# Designing a minibinder against a Lactobacillus DUF1919 protein

A tyrosine, with a ring that can pack and a hydroxyl that can hydrogen-bond, sits beside a phenylalanine on a helix near the N-terminus of our target, a DUF1919 domain-containing protein from Lactobacillus. Facing it is a three-helix minibinder of 67 residues.

Target sequence: MKKELIEKIDKIGRYFKDSRDIKRLENKDFTIFSSNCIGGIMYHNLHLKFLSPTINLWIEPADYVAMLRDPKKYFVSGKMVEVKDSTLPYPVGSIYGKRIYGEHYKNFEELSFKWDQRVQRINWNNIYVFFIERDGATIEDLTNFDTLPFNKVVFTKKEYPELKNSIVLPNTFDNEKNEVNNLCGKINRFSRLRYIDEFDYVNFFNNGSIILKK

Starting binder: MSEDYEDAIKAFMKYIQERYINGEPGEPPSKKQLKFILKHMRKEVKKTGDEELIEYFDSLFEDELNQ

Co-folded model of the target and the binder:
Amino acid sequence: MKKELIEKIDKIGRYFKDSRDIKRLENKDFTIFSSNCIGGIMYHNLHLKFLSPTINLWIEPADYVAMLRDPKKYFVSGKMVEVKDSTLPYPVGSIYGKRIYGEHYKNFEELSFKWDQRVQRINWNNIYVFFIERDGATIEDLTNFDTLPFNKVVFTKKEYPELKNSIVLPNTFDNEKNEVNNLCGKINRFSRLRYIDEFDYVNFFNNGSIILKK
Amino acid sequence: MSEDYEDAIKAFMKYIQERYINGEPGEPPSKKQLKFILKHMRKEVKKTGDEELIEYFDSLFEDELNQ
Repeated sequence: MKKELIEKIDKIGRYFKDSRDIKRLENKDFTIFSSNCIGGIMYHNLHLKFLSPTINLWIEPADYVAMLRDPKKYFVSGKMVEVKDSTLPYPVGSIYGKRIYGEHYKNFEELSFKWDQRVQRINWNNIYVFFIERDGATIEDLTNFDTLPFNKVVFTKKEYPELKNSIVLPNTFDNEKNEVNNLCGKINRFSRLRYIDEFDYVNFFNNGSIILKK
Repeated sequence: MSEDYEDAIKAFMKYIQERYINGEPGEPPSKKQLKFILKHMRKEVKKTGDEELIEYFDSLFEDELNQ
């Protein structure tokens, strides 16, 4: 059936893309900080161990940028405590008032354990940070992110001449929400490729370049 | 040739699944085997008559088919 053919095409396409990316990847011990799922996806696509606590979770835009302004405070000195009065269907932690939404964790014990385990894996000399103009991120948040002392990139809904570390990915404007769409989502009905795959993240990890994948 | 293709693509799909689950499962297919699979798969794609799918397939495997 045509569905089975499309699935084979998709899996084979993924194989070639990931194999080429893995082969040309020179920097393999980087820590990714991200406020959502894209960090884990890039580690997974490159067959790399998670060297970061910001995996499979969500952090509000302003809080995320503030945490990255003083990362040792939040990732080393800080202790995650449970937000017990949350009504969300997943655990919520707090570190010095910054909330960590454990969207893909069973309970706070798992969130806290994985966070503490992965904090120990941070390679402080090899950090790459990601941000996305979504979930209420303001131009102030984007501007503050752009000044962080890391190799960094923000995916924006449109061109902003004042930002030095930004890029617009093809077809990622969510017209209904007026923001960047879920970059973990599939590009089209035939593909296992996600919107994040339009970014050349291998080139970014190798040399800091912010370019589209070709 | 149809039987050779069916065996080759089955082996390749199994290799991909094992790589996804287990990392590096050993012997990847050669470039020649991969090109053989893609050329036959292109014929199956053309048989669908789906122009959007044909364009997608060609754009996706352009480098491999032209090597």

All structures and binding outcomes here are computed, not measured. Each step edits the binder and is compared with the running best.

## Step 1: N22Y

Problem: What does a tyrosine do at the end of binder helix 1?

Solution: Predicted binding is essentially unchanged. Neither asparagine nor tyrosine makes steady contact with the target, so the ring appears to add nothing. N22 stays.

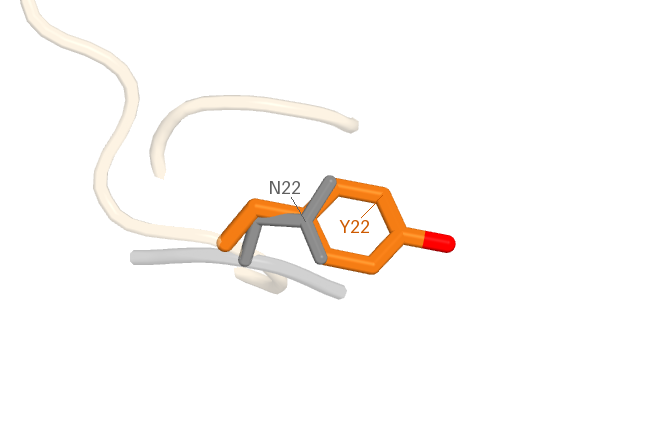
N22Y, with no target residue near enough to draw; in close-ups the old side chain is gray, the new one orange and target residues blue. Throughout, dashed lines are the polar contacts of just the one model drawn; the text counts only contacts that most of the models share.

## Step 2: F61K

Problem: How does lysine compare with phenylalanine here in helix 3?

Solution: Predicted affinity falls. Binder F61 lies against target I12, G13 and F16, whereas lysine finds no lasting partner, and binder E64 loses its salt bridge to target R20. A charged side chain probably suits this nonpolar patch poorly. F61 stays.

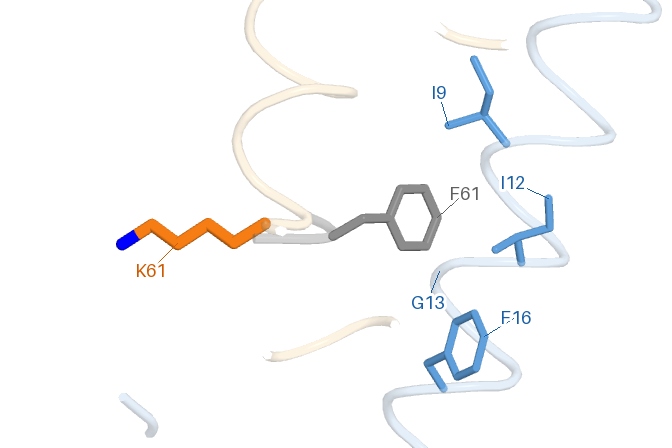
F61K beside target I9, I12, G13 and F16.

## Step 3: R19H

Problem: What follows when histidine replaces arginine late in helix 1?

Solution: The variant is predicted to bind better. Arginine packs against target Y15 and H47 and hydrogen-bonds to target S19, while histidine has no steady contact. Binder Q17 gains a hydrogen bond to target K11, but the contacts do not really explain the gain. R19H is carried forward.

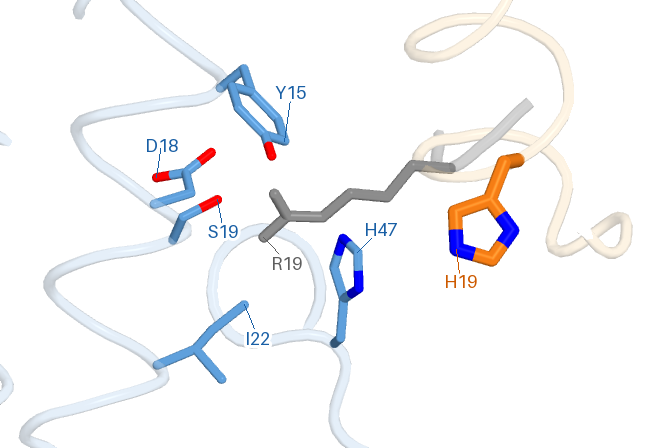
R19H with target Y15, D18, S19, I22 and H47.

## Step 4: A8L

Problem: What does a bulkier side chain do early in helix 1?

Solution: Predicted affinity falls sharply. Binder A8 has no steady target contact, and the leucine variant cannot be placed on the target with confidence. Leucine may crowd the binder's own fold. A8 stays.

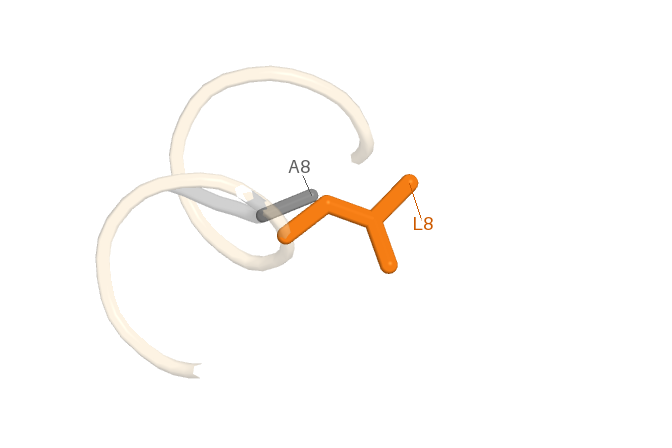
A8L laid onto the earlier pose, with no target residue near enough to draw.

## Step 5: E64I

Problem: How does exchanging an acid for isoleucine in helix 3 play out?

Solution: Predicted binding is improved. Isoleucine keeps glutamate's contact with target F16 and is plausibly a better neighbor for that ring. The salt bridge to target R20 passes to binder D63, whose backbone also hydrogen-bonds to it. E64I joins the running best.

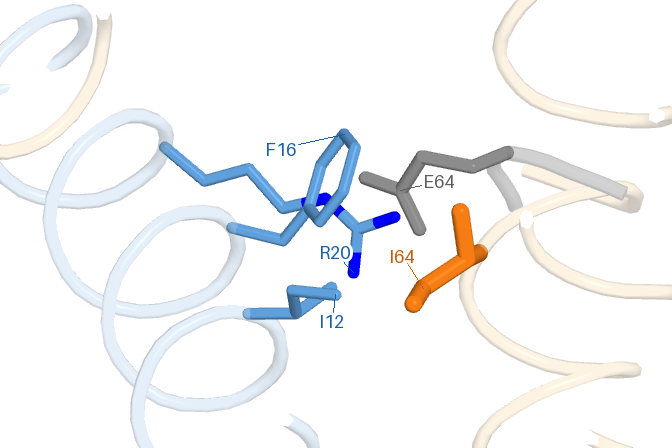
E64I with target I12, F16 and R20.

## Step 6: Y15F, I16Q and H40N

Problem: What comes of two edits in helix 1 together with one in helix 2?

Solution: The combination is favored by the calculation, and the pose shifts. Binder I16 lies against target I12 and Y15, whereas Q16 hydrogen-bonds to target H44 through both side chain and backbone. Binder F15 packs on target Y15 as its predecessor does, and binder position 40 stays off the interface. This step alone cannot divide the credit. All three edits are kept.

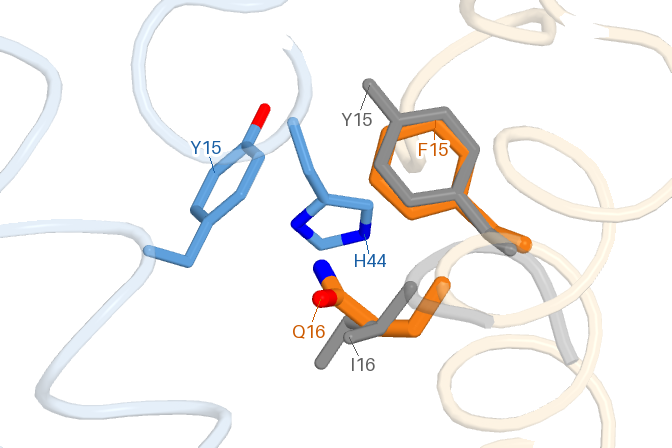
I16Q and Y15F with target Y15 and H44, the old binder laid onto the new pose.

## Step 7: M41Y

Problem: How does an aromatic ring compare with methionine in helix 2?

Solution: The variant is predicted to bind worse. Tyrosine keeps methionine's contacts with target K8, I9 and I12 and adds L5. Elsewhere, binder L38 leaves target F16, binder Y56 leaves target I9, and the Q16 backbone bond to target H44 goes, although binder H19 now bonds there. The rigid ring may displace neighbors that flexible methionine accommodates. M41 stays.

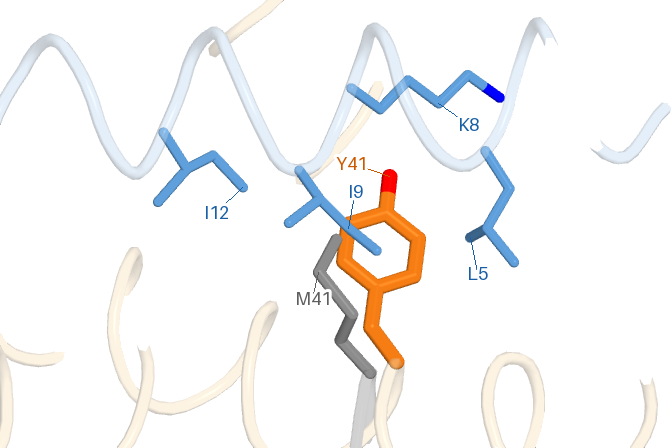
M41Y with target L5, K8, I9 and I12.

## Step 8: E24I

Problem: What happens when isoleucine replaces an acid in the loop after helix 1?

Solution: Predicted binding is greatly reduced. Binder E24 rests against target K49, a contact isoleucine does not keep. The pose shifts, and binder Q16 loses its bonds to target H44. Glutamate may help position the loop beside the positively charged lysine. E24 stays.

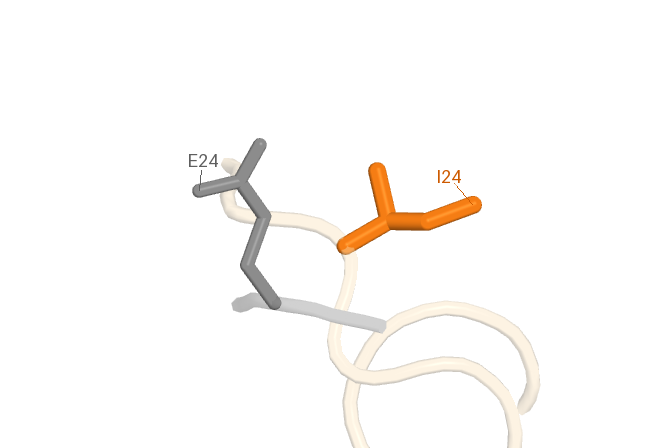
E24I, the old binder laid onto the new pose, with no target residue near enough to draw.

## Step 9: Y56A

Problem: What is the effect of trimming a helix 3 tyrosine to alanine?

Solution: Predicted affinity falls. Binder Y56 packs against target I9 and F190 and hydrogen-bonds to target D10 and the R192 backbone. Alanine retains only the F190 contact, so the lost packing and bonds likely account for the drop. Y56 stays.

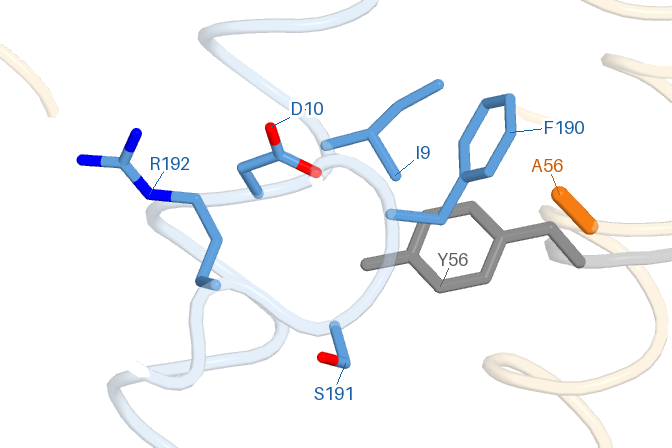
Y56A with target I9, D10, F190, S191 and R192.

## Step 10: E51P and E52D

Problem: How do a proline and a shorter acid fare at the start of helix 3?

Solution: Predicted affinity rises. Binder position 51 has no steady target contact either way. D52 still touches target F190, but neither it nor binder D50 keeps a salt bridge to target R189. The contacts do not explain the gain; proline often suits a helix's first turn, but neither edit is tested alone. Both are carried forward.

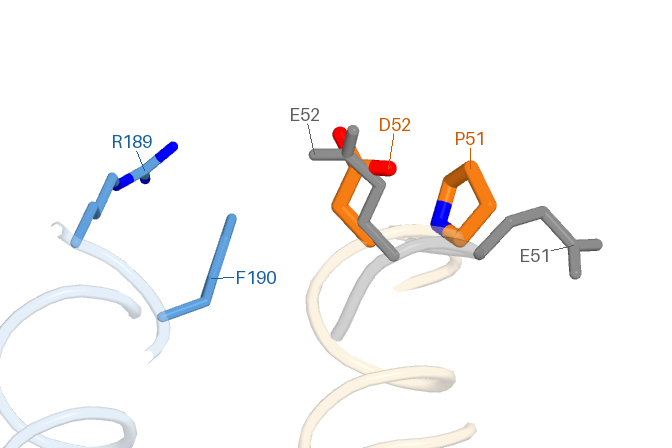
E52D and E51P with target R189 and F190.

## Step 11: Q16I

Problem: What happens when binder position 16, in helix 1, returns to isoleucine?

Solution: The variant is predicted to bind far worse. The hydrogen bonds to target H44 vanish, isoleucine settles against target I12 and Y15, and the pose shifts. This isolates one edit from step 6 and suggests that glutamine's amide helps set the binder's orientation. Q16 stays.

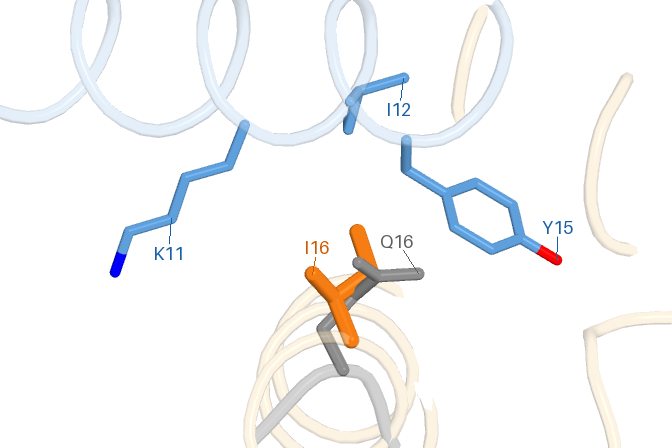
Q16I with target K11, I12 and Y15, the old binder laid onto the new pose.

## Step 12: Q16I, N22Y and V45A

Problem: What if that reversion comes with a tyrosine ending helix 1 and an alanine in helix 2?

Solution: The set is strongly disfavored by the calculation, and no reliable pose emerges. In the running best, binder Q16 bonds to target H44, V45 packs against target L5 and I9, and N22 has no steady contact. Q16I is very costly alone, so the other edits cannot be judged here. None is kept.

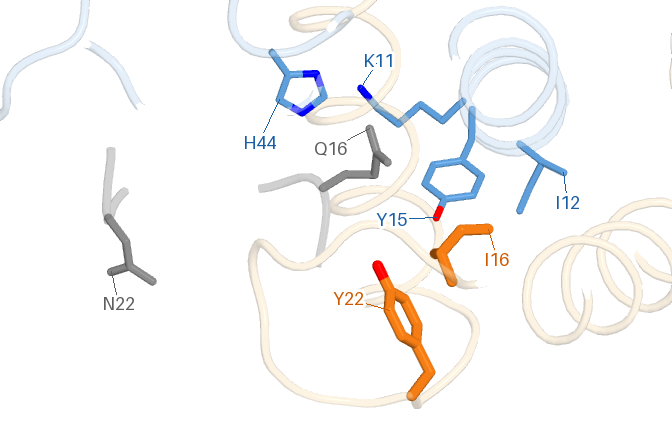
Q16I and N22Y laid onto the earlier pose, with target K11, I12, Y15 and H44.

## Step 13: Q17D

Problem: What does a negative charge do at this position in helix 1?

Solution: Predicted binding stays about the same. Binder Q17 has no steady contact in the running best, while aspartate forms a salt bridge to target K11. Exposed ion pairs often gain little over contact with water, which may apply here. Q17 stays.

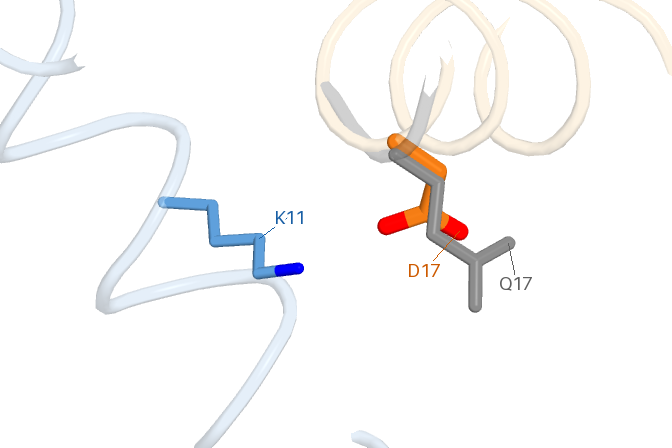
Q17D with target K11.

## Step 14: A8L

Problem: How does this helix 1 leucine fare in the present running best?

Solution: Predicted binding is reduced, though less severely than in step 4. Like alanine, leucine makes no steady target contact, yet binder I37, L38 and D63 lose their contacts with target I12, F16 and R20, respectively. Both results fit an indirect disturbance of the binder's helices. A8 stays.

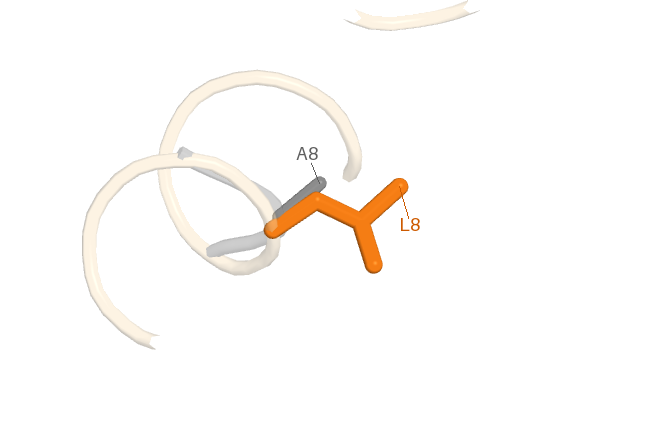
A8L, with no target residue near enough to draw.

## Step 15: I21G

Problem: What does removing a side chain near the end of helix 1 do?

Solution: Predicted affinity drops steeply. The backbone hydrogen bond to target K114 survives, but binder M13, I37 and D63 lose contacts with target E7, I12 and R20, respectively. Glycine's flexibility may loosen the helix. I21 stays.

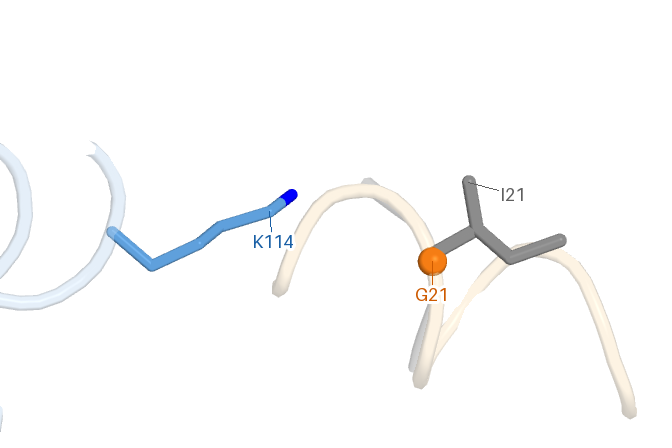
I21G with target K114.

## The resulting design

The overall best comes from step 10 and carries Y15F, I16Q, R19H, H40N, E51P, E52D and E64I. It is predicted to bind far better than the starting design, with a confidently modelled interface.

Final binder: MSEDYEDAIKAFMKFQQEHYINGEPGEPPSKKQLKFILKNMRKEVKKTGDPDLIEYFDSLFEDILNQ

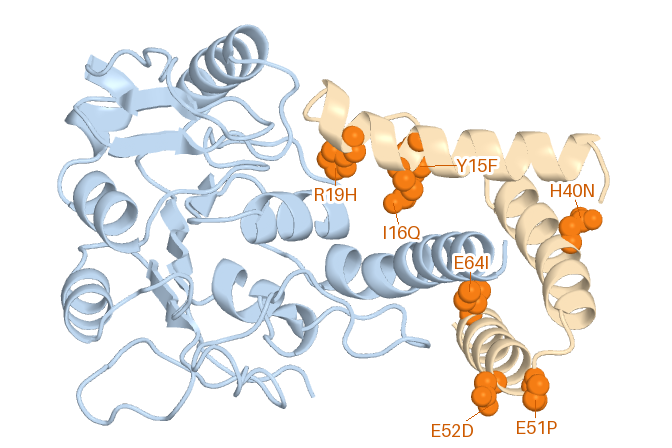
The final complex, target pale blue and binder pale orange, with side chains that differ from the start as orange spheres.

## What this target wants

The predictions favor nonpolar cover for target L5, I9, I12, Y15 and F16, supplied by binder residues including F12, F15, L38, M41, V45 and I64. Methionine is preferred to tyrosine at binder position 41, and phenylalanine to lysine at 61. Binder Y56 offers both a ring for target I9 and F190 and hydrogen bonding to D10 and R192.

Toward the target's loops, the predictions favor polar side chains: binder Q16 bonding to target H44, and E24 beside target K49. In the final pose, binder H19 also nestles against target H44, H47 and F50, while at the other end of the binder D63 pairs with target R20 and R192.

They argue against isoleucine at binder positions 16 and 24, leucine at 8, glycine at 21 and alanine at 56. Salt bridges alone are a poor guide: adding one to target K11 leaves predicted binding about level, and the best design does without those to target R189.